# Mutating a minibinder against YbeY

The target is endoribonuclease YbeY from Eubacteriales.

Target sequence: MRVEIDDTQSAVPVDGHVISAVRMAAEKTVDVTGFGFDVTVDVVLTDDAGIRALNREHRGRDEPTDVLSFPMLEYSRPLAPSYTEADSDGEGGLLLGSIAVSLERVGRQAGEYGHGFERELGFAVVHGMLHLLGYGHDTPDGEREMFGLQESVLGSMGLGRR

Starting binder: MNPFTEIKEEEDVIIARIPREAFERIVKENGSKLHIMLKLLKLLDEHPDVKDDSHIAVIYTDEDGKEKAIKFRYISKESRAKAR

Predicted structure:
């Protein structure tokens, strides 16, 4: 698996711990779900202004959010992609797509929820990854499934609830 | 404004080319290469014949002179407005 991380912001200091947390959250999501393909994912680290601009342009919503997902693959059900050679990453795997994360928003939410920054960051990255793997929360059942998977992945990282 | 020098369909993929200078300007001004994708989506919104879920590749030249691609799928304006 390849995780391409692009830090485009200066609102939150980014050190090796932040980079490792993003990479581990993405990798563990693929491992825990058992996704059967080698993959590449792009992760863009941004701030509230940057993600607000992406949200406005992509969804027509002029407001900040913690994470946005830009899937490459189509799915008949979660984890079951329909793909062609056009979906290749050129390394023998598939392009999952991109996620954008506002580190500024994550930091604020970590304070509000009483979580450590790494847990909140991990939660946002796992959430974005699950969308790239074909999960959704359009229904209450889908939302519960995604939440359960998010907690399972965070638990595998040592960032679970107590 | 259209920063792409070429937009054409080959083998069921929409291929758009962007000069290195325009690529660097957009990334610098907007903060990420995701805005390259968004600009192309807005241009394709003006072309109702483009099918939803069409494969797209934006071809650019990196700092070492190698051709690279940003790949994504066309998602219609209507589909993007349905927030998830």
């Amino acid at each position: 698996m390849r995780v391409e991380i692009d830090d485009t912001q200066s609102a939150v200091p980014v050190d090796g711990h932040v980079i490792s947390a993003v990479r581990m959250a993405a990798e563990k999501t693929v491992d825990v779900t058992g996704f059967g393909f080698d993959v590449t994912v792009d992760v863009v680290l941004t701030d509230d202004a940057g993600i607000r601009a992406l949200n406005r342009e992509h969804r027509g919503r002029d407001e900040p959010t913690d994470v946005l997902s830009f899937p490459m693959l189509e799915y008949s059900r979660p984890l079951a992609p329909s793909y062609t050679e056009a979906d290749s990453d050129g390394e023998g795997g598939l392009l999952l797509g991109s996620i954008a994360v506002s580190l500024e928003r994550v930091g604020r939410q970590a304070g509000e929820y009483g979580h450590g920054f790494e847990r909140e960051l991990g939660f946002a990255v796992v959430h974005g990854m699950l969308h790239l793997l074909g999960y959704g929360h359009d229904t209450p059942d889908g939302e519960r499934e995604m939440f359960g998977l998010q907690e399972s992945v965070l638990g595998s990282m040592g960032l679970g609830r107590r | 404004m259209n920063p792409f020098t070429e937009i054409k369909e080959e083998e069921d993929v929409i291929i758009a080319r962007i000069p290195r200078e325009a690529f660097e300007r957009i990334v610098k001004e907007n903060g990420s290469k995701l805005h390259i994708m968004l600009k192309l989506l807005k241009l394709l919104d003006e072309h109702p014949d483009v099918k939803d879920d069409s494969h797209i590749a934006v071809i650019y030249t990196d700092e070492d002179g190698k051709e690279k691609a940003i790949k994504f799928r066309y998602i219609s304006k209507e589909s993007r407005a349905k927030a998830r």

Every structure and every effect on binding below is a computed estimate, and none has been measured.

## The helix 2 region and strands 3 and 4

The first design changes S to L at position 32, a binder loop residue that grazes target T8, V44 and L54. The predicted call is much weaker binding than the starting binder, which remains the template, meaning the best design so far. The variant cannot be placed reliably on the target. Leucine may simply be too bulky for a loop running this close to the surface.

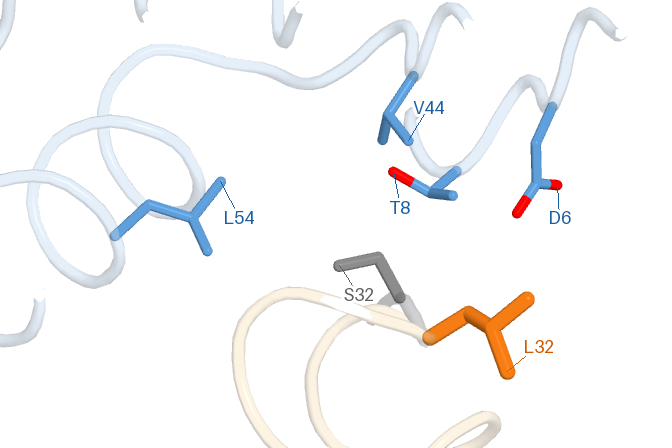
S to L at position 32, overlaid on the template's pose near target D6, T8, V44 and L54, with the old side chain gray, the new one orange and target residues blue. Only one of the repeated predictions is pictured each time, with dashes for its possible hydrogen bonds; only those that persist from model to model count as bonds in the text.

The next design combines H to Q at position 35, H to P at position 55, E to Y at position 67 and A to L at position 81. Binder H35 rests on target L54, while binder H55 lies against target A86 and D87 and hydrogen bonds to the latter. Binder E67 has no lasting contact, and A81 brushes target R59. Once these mutations are introduced, the modelled interaction weakens sharply, and no dependable binding mode emerges. Proline could disrupt strand 3 as well as remove that hydrogen bond, but its share of the loss cannot be separated out.

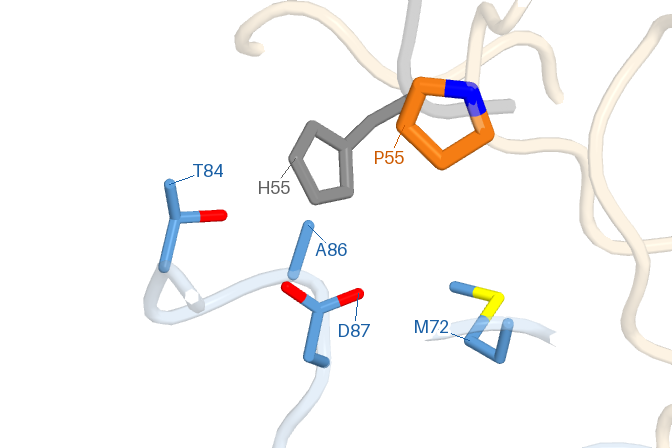
H to P at position 55, with target M72, T84, A86 and D87.

Now take L to S at position 34, where the binder's helix 2 meets target V44, L54 and F70. If this mutation goes ahead, the template is expected to be the better binder by far. The variant's placement is uncertain, but a small polar serine is probably poor cover for such a hydrophobic patch.

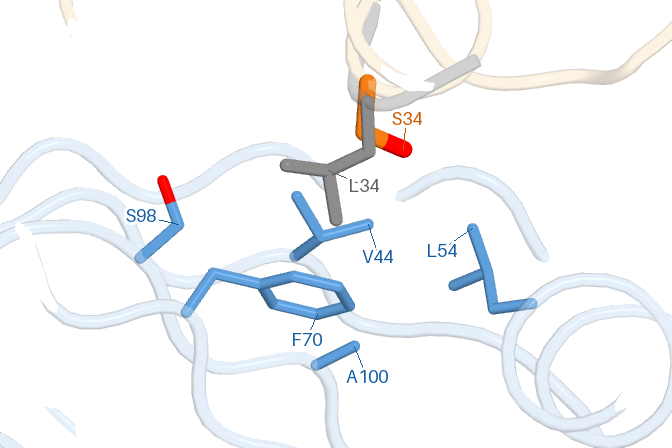
L to S at position 34, overlaid on the template's pose near target V44, L54 and F70.

R to H at position 73 alters strand 4. The arginine lies against target M72 and E74, hydrogen bonds to the M72 backbone and forms salt bridges with E74 and D87. Predicted affinity afterward stands far below the template's, with no trustworthy pose to inspect. Histidine is shorter and mostly neutral, so it likely lacks the reach and charge this acidic patch favors.

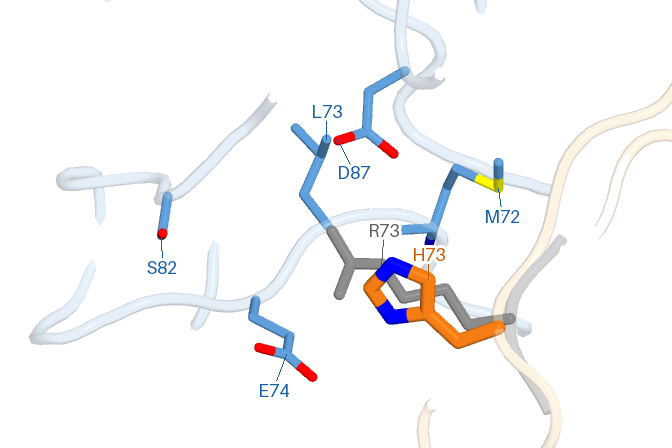
R to H at position 73, with target M72, E74 and D87.

Back on helix 2, M to R at position 37 replaces a methionine that leans on target F70. Under this mutation, computed affinity goes up a great deal, and the design becomes the template. Yet the arginine only skims target F70 and S98, binder K71 leaves target M72, and binder R73 loses its salt bridge to target E74. These contacts do not explain the gain, though extra positive charge may suit a generally acidic target.

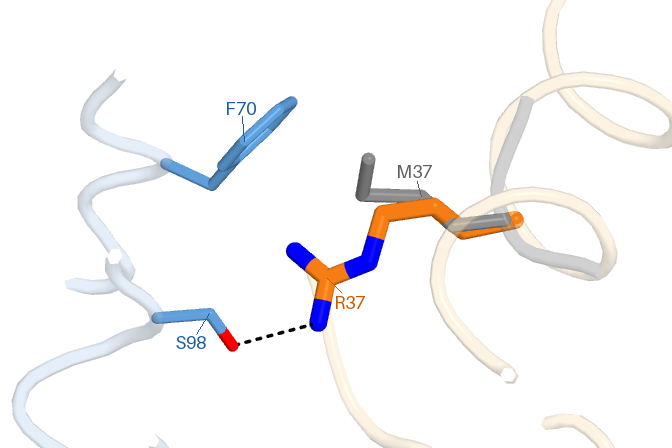
M to R at position 37, with target F70 and S98.

## The tail, helix 1 and the approach to helix 2

This design combines N to S at position 2, I to K at position 75, R to A at position 80 and K to Y at position 82. Of the old binder residues, only R80 has a steady contact, with target H58. The prediction is enhanced binding, so all four mutations enter the template.

The binder also shifts on the target. Its Y82 makes a backbone-to-backbone hydrogen bond with target S69 and settles against P71 and H131. Binder K75 lightly touches target P71 and L73, and binder A80 makes only glancing contacts. Elsewhere, binder S32 now meets target D6 and V44, and binder K33 meets target E4, while binder L34, H35 and L38 lose contact with target L54, A53 and E57, respectively. A better anchored tail is a plausible reason for the gain, but no single mutation can take the credit.

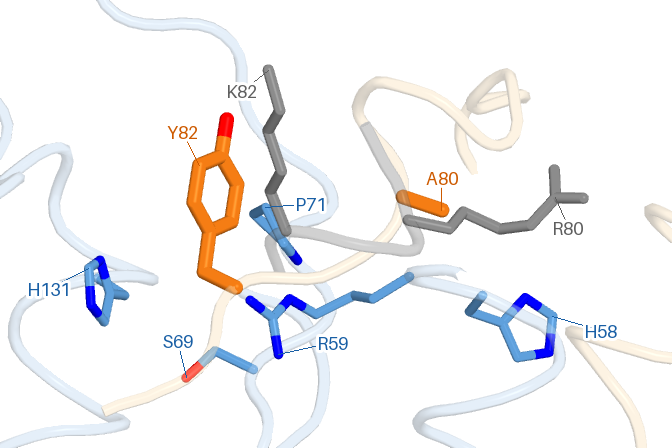
K to Y at position 82 and R to A at position 80, with the old binder overlaid on the new pose near target H58, S69, P71 and H131.

R to K at position 25 changes a helix 1 residue with no regular target contact. Once it is introduced, the modelled interaction persists about unaltered, and the template keeps R25. The lysine finds no partner either, which fits a swap that preserves charge outside the interface.

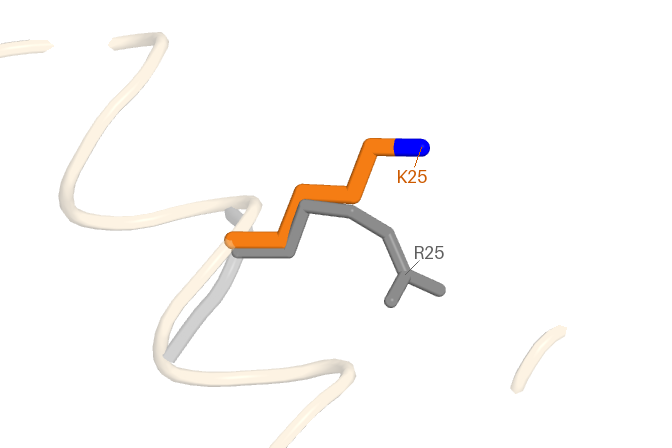
R to K at position 25, with no target residue near enough to draw.

S to G at position 32 removes the side chain now sitting against target D6 and V44. If this goes ahead, the template is predicted to remain the better binder. Glycine keeps only a faint touch on D6, and neighboring binder K33 loses its packing with target E4 and its backbone hydrogen bond to D6. Together with the leucine result, this suggests that serine is small enough to fit while steadying the loop better than glycine.

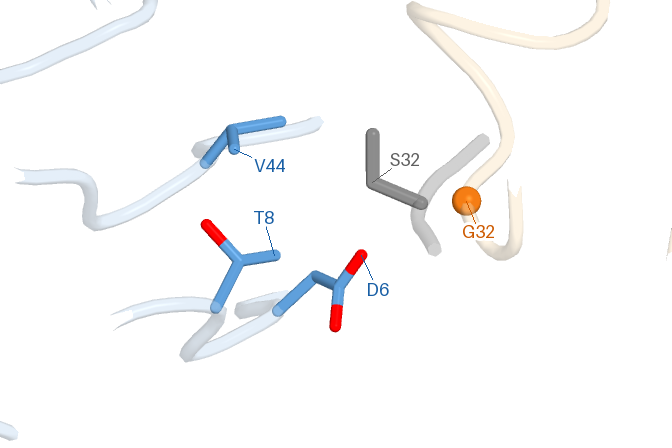
S to G at position 32, with target D6, T8 and V44.

## The surface around target F70 and the tail's tip

Here the mutations are L to A at position 34, F to V at position 72, A to V at position 81 and Y to L at position 82. In the template, L34 covers target V44, F70 and S98, F72 grazes target M72, A81 sits against target R59 and F70, and Y82 engages target S69, P71 and H131. Expected affinity after these changes stands far below the template's.

Binder A34 now contacts target D42 instead, and binder L82 keeps the backbone bond and target H131 but loses P71. Binder V81 adds target H58 and L68, while binder V72 still only grazes target M72. Lost hydrophobic coverage at positions 34 and 82 may outweigh the added contacts, although the effects are not isolated.

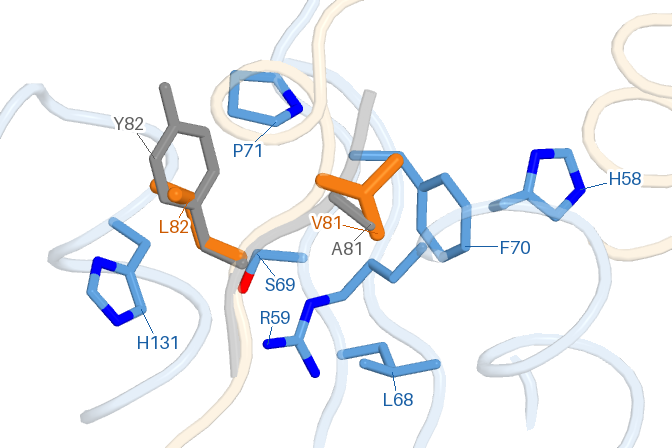
Y to L at position 82 and A to V at position 81, with target R59, S69, F70, P71 and H131.

Another design combines L to V at position 34, K to L at position 71, K to F at position 75 and Y to N at position 82. Binder L34 and Y82 start with the same template contacts. Binder K71 touches target A86 and hydrogen bonds to the S88 backbone, and K75 skims target P71 and L73. Under this set, predicted affinity goes down steeply, and no reliable complex emerges. Smaller side chains at 34 and 82, the lost positive charges, or both could be responsible.

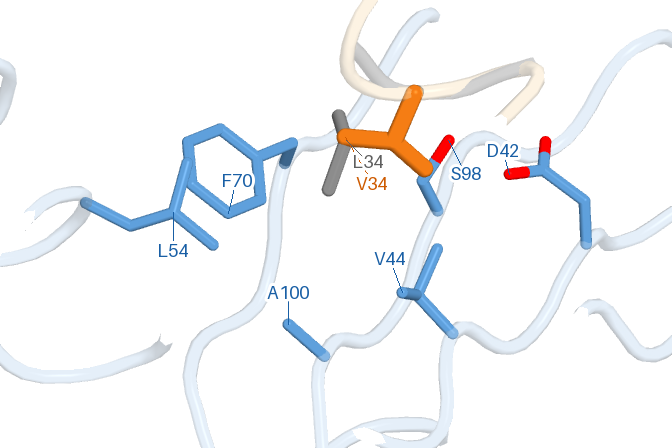
L to V at position 34, overlaid on the template's pose near target V44, F70 and S98.

At the binder's tip comes R to S at position 84. The arginine lies along target D66, V67, F123 and H127, with salt bridges to D66 and E120. The predicted call is essentially no change in binding, so R84 stays. Serine hydrogen bonds to target D66, pairs backbones with V67 and still touches H127, which may make up for the lost salt bridges.

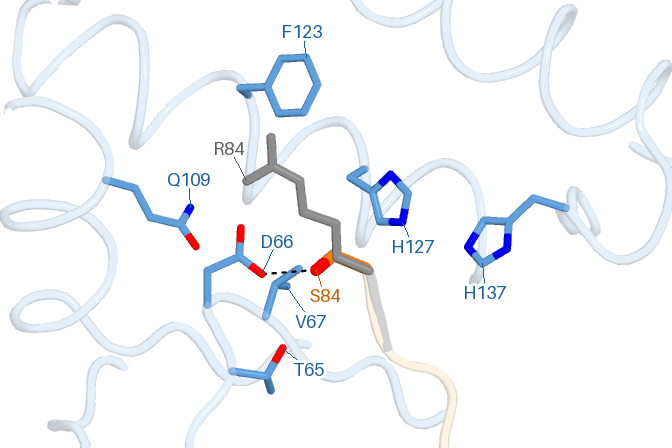
R to S at position 84, with target D66, V67, F123 and H127.

A to L at position 81 now comes alone, enlarging the residue tucked against target R59 and F70. Once it is introduced, the computed interaction weakens greatly, leaving no well-defined pose. The likely problem is crowding where the tail hugs the target. Both earlier combinations that enlarge this residue agree with that reading.

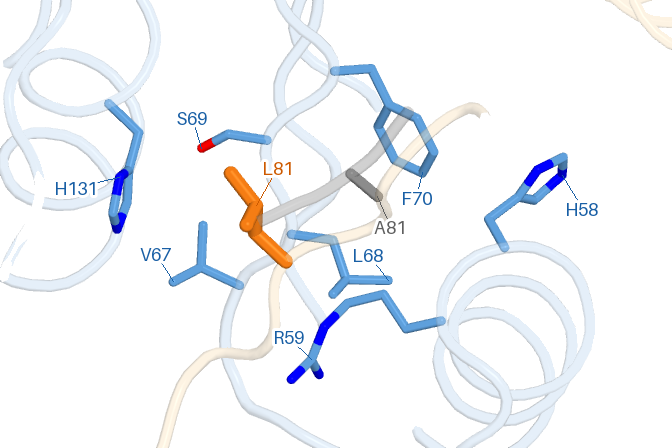
A to L at position 81, overlaid on the template's pose near target H58, R59, L68 and F70.

## The middle of helix 2

R to N at position 37 replaces an arginine that, in the current template, touches target M72 and hydrogen bonds to S98 and the F70 backbone. With this mutation made, the template is expected to be the stronger binder. Asparagine scarcely reaches M72, and binder K33 loses its packing with target E4. Since arginine has outperformed both methionine and asparagine, length combined with positive charge seems useful here.

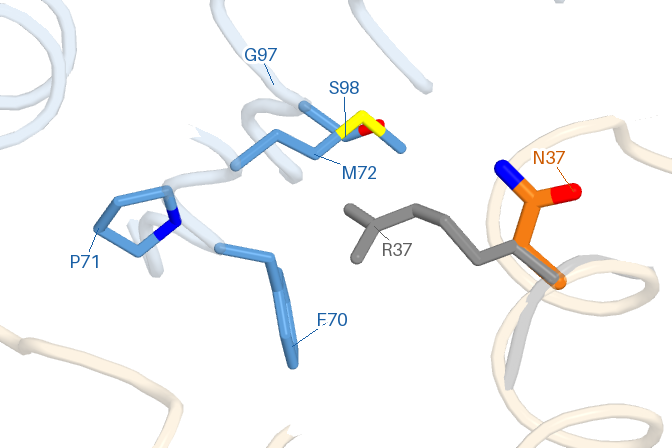
R to N at position 37, with target F70, M72 and S98.

Next door, L to A at position 38 trims a side chain resting on target H58 and F70. Modelled affinity afterward stands far below the template's. The variant has no convincing placement, but alanine is presumably too short to cover those rings.

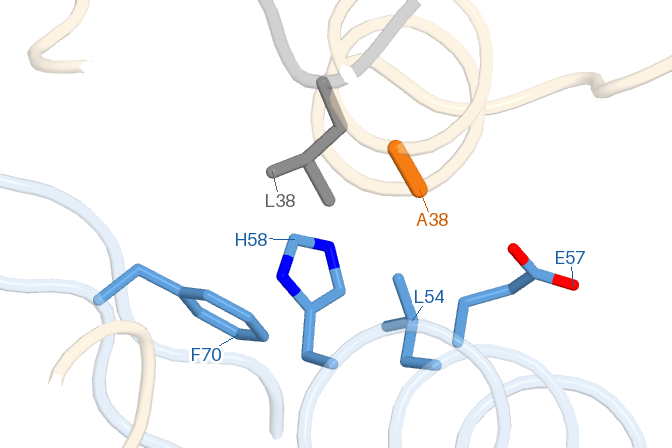
L to A at position 38, with target L54, E57, H58 and F70.

L to Q at position 38 swaps that same leucine, against target H58 and F70, for a polar residue of similar size. Under this mutation, predicted affinity drops sharply. Glutamine touches and hydrogen bonds to H58 but gives up F70. The hydrogen bonds from binder K33 to target D6 and from binder R37 to target F70 also disappear. Taken with alanine, this suggests the site needs both bulk and hydrophobicity, and that a new hydrogen bond is no substitute.

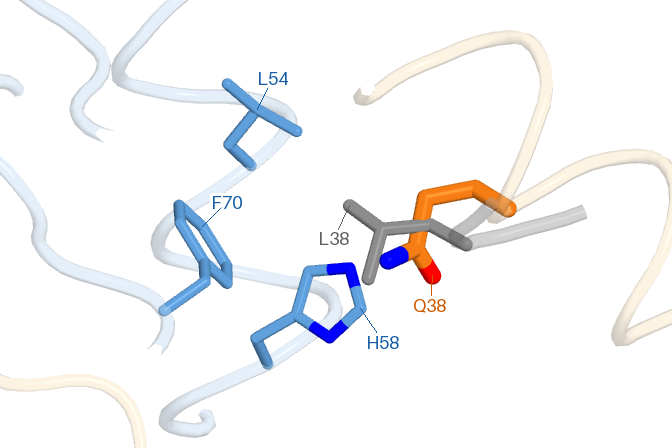
L to Q at position 38, with target L54, H58 and F70.

## Along strand 4

K to E at position 71 reverses the charge of a residue that touches target A86 and hydrogen bonds to the S88 backbone. The predicted call is greatly reduced binding. Glutamate barely reaches A86, and binder R37, H55 and R73 lose hydrogen bonds to target F70, D87 and M72, respectively. Repulsion from the target's acidic stretch around E85 and D87 is a reasonable explanation.

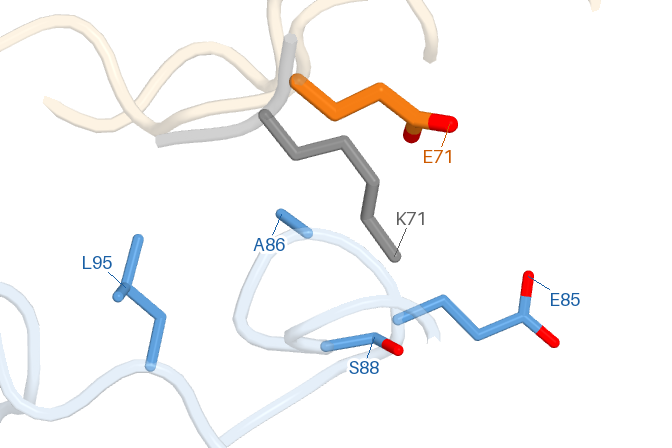
K to E at position 71, with target E85, A86, S88 and L95.

Y to K at position 74 changes a binder residue with no persistent target contact. Once it is introduced, the modelled interaction strengthens, and this design becomes the template. Binder K74 has no steady partner either, but its neighbor K75 gains contact with target M72 and a hydrogen bond to the L73 backbone, and binder H55 settles against target D87. Meanwhile, binder R37 loses its hydrogen bonds to target F70 and S98, and K33 its packing with target E4. The benefit is probably indirect, through added positive charge or a repositioned loop.

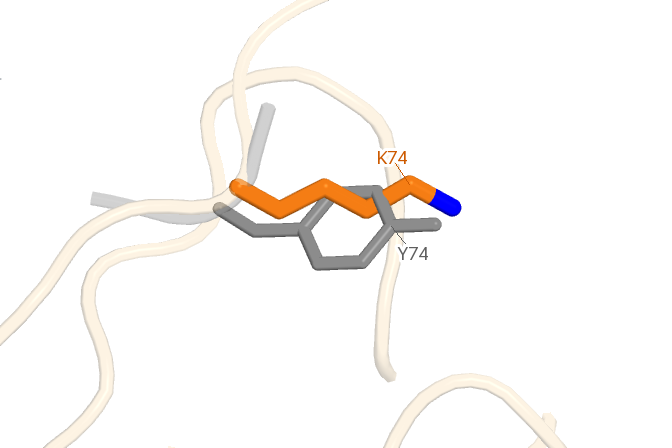
Y to K at position 74, with no target residue near enough to draw.

## The interface as a whole

That design is the best overall and is predicted to bind far better than the start, with a confidently modelled interface. It carries N to S at position 2, M to R at position 37, Y to K at position 74, I to K at position 75, R to A at position 80 and K to Y at position 82.

Final binder: MSPFTEIKEEEDVIIARIPREAFERIVKENGSKLHIRLKLLKLLDEHPDVKDDSHIAVIYTDEDGKEKAIKFRKKSKESAAYAR

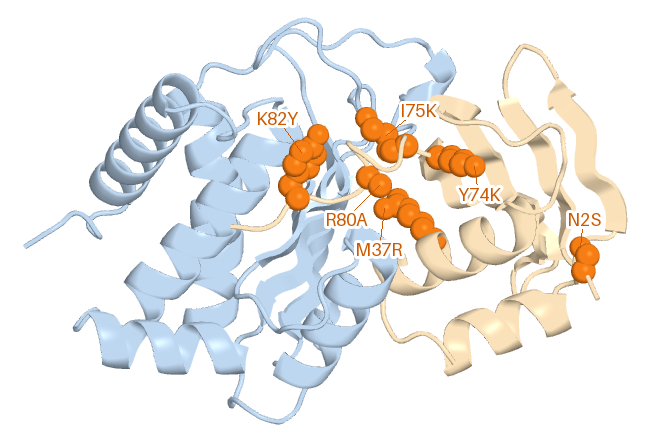
The final complex, with the target pale blue, the binder pale orange and side chains that differ from the start as orange spheres.

Against this target, the predictions favor a hydrophobic center, with binder leucines at 34 and 38 covering target V44, F70 and H58. They favor small residues at the close approaches, serine at 32 and alanine at 81. In the tail, binder Y82 pairs backbones with target S69 and rests on P71 and H131, although its own contribution is never isolated.

Around that center, they favor long, positive side chains. In the final model, binder R37 pairs with target D42, R73 with target D87 and K75 with target E74, while K71 bonds to the target backbone at A86 and S88. Lysine is also preferred to tyrosine at 74 without any direct contact. Binder position 25 tolerates lysine, and 84 tolerates serine.

The predictions argue against small or polar replacements at 34 and 38, leucine or glycine at 32, extra bulk at 81, shorter neutral residues at 37 and 73, and negative charge at 71.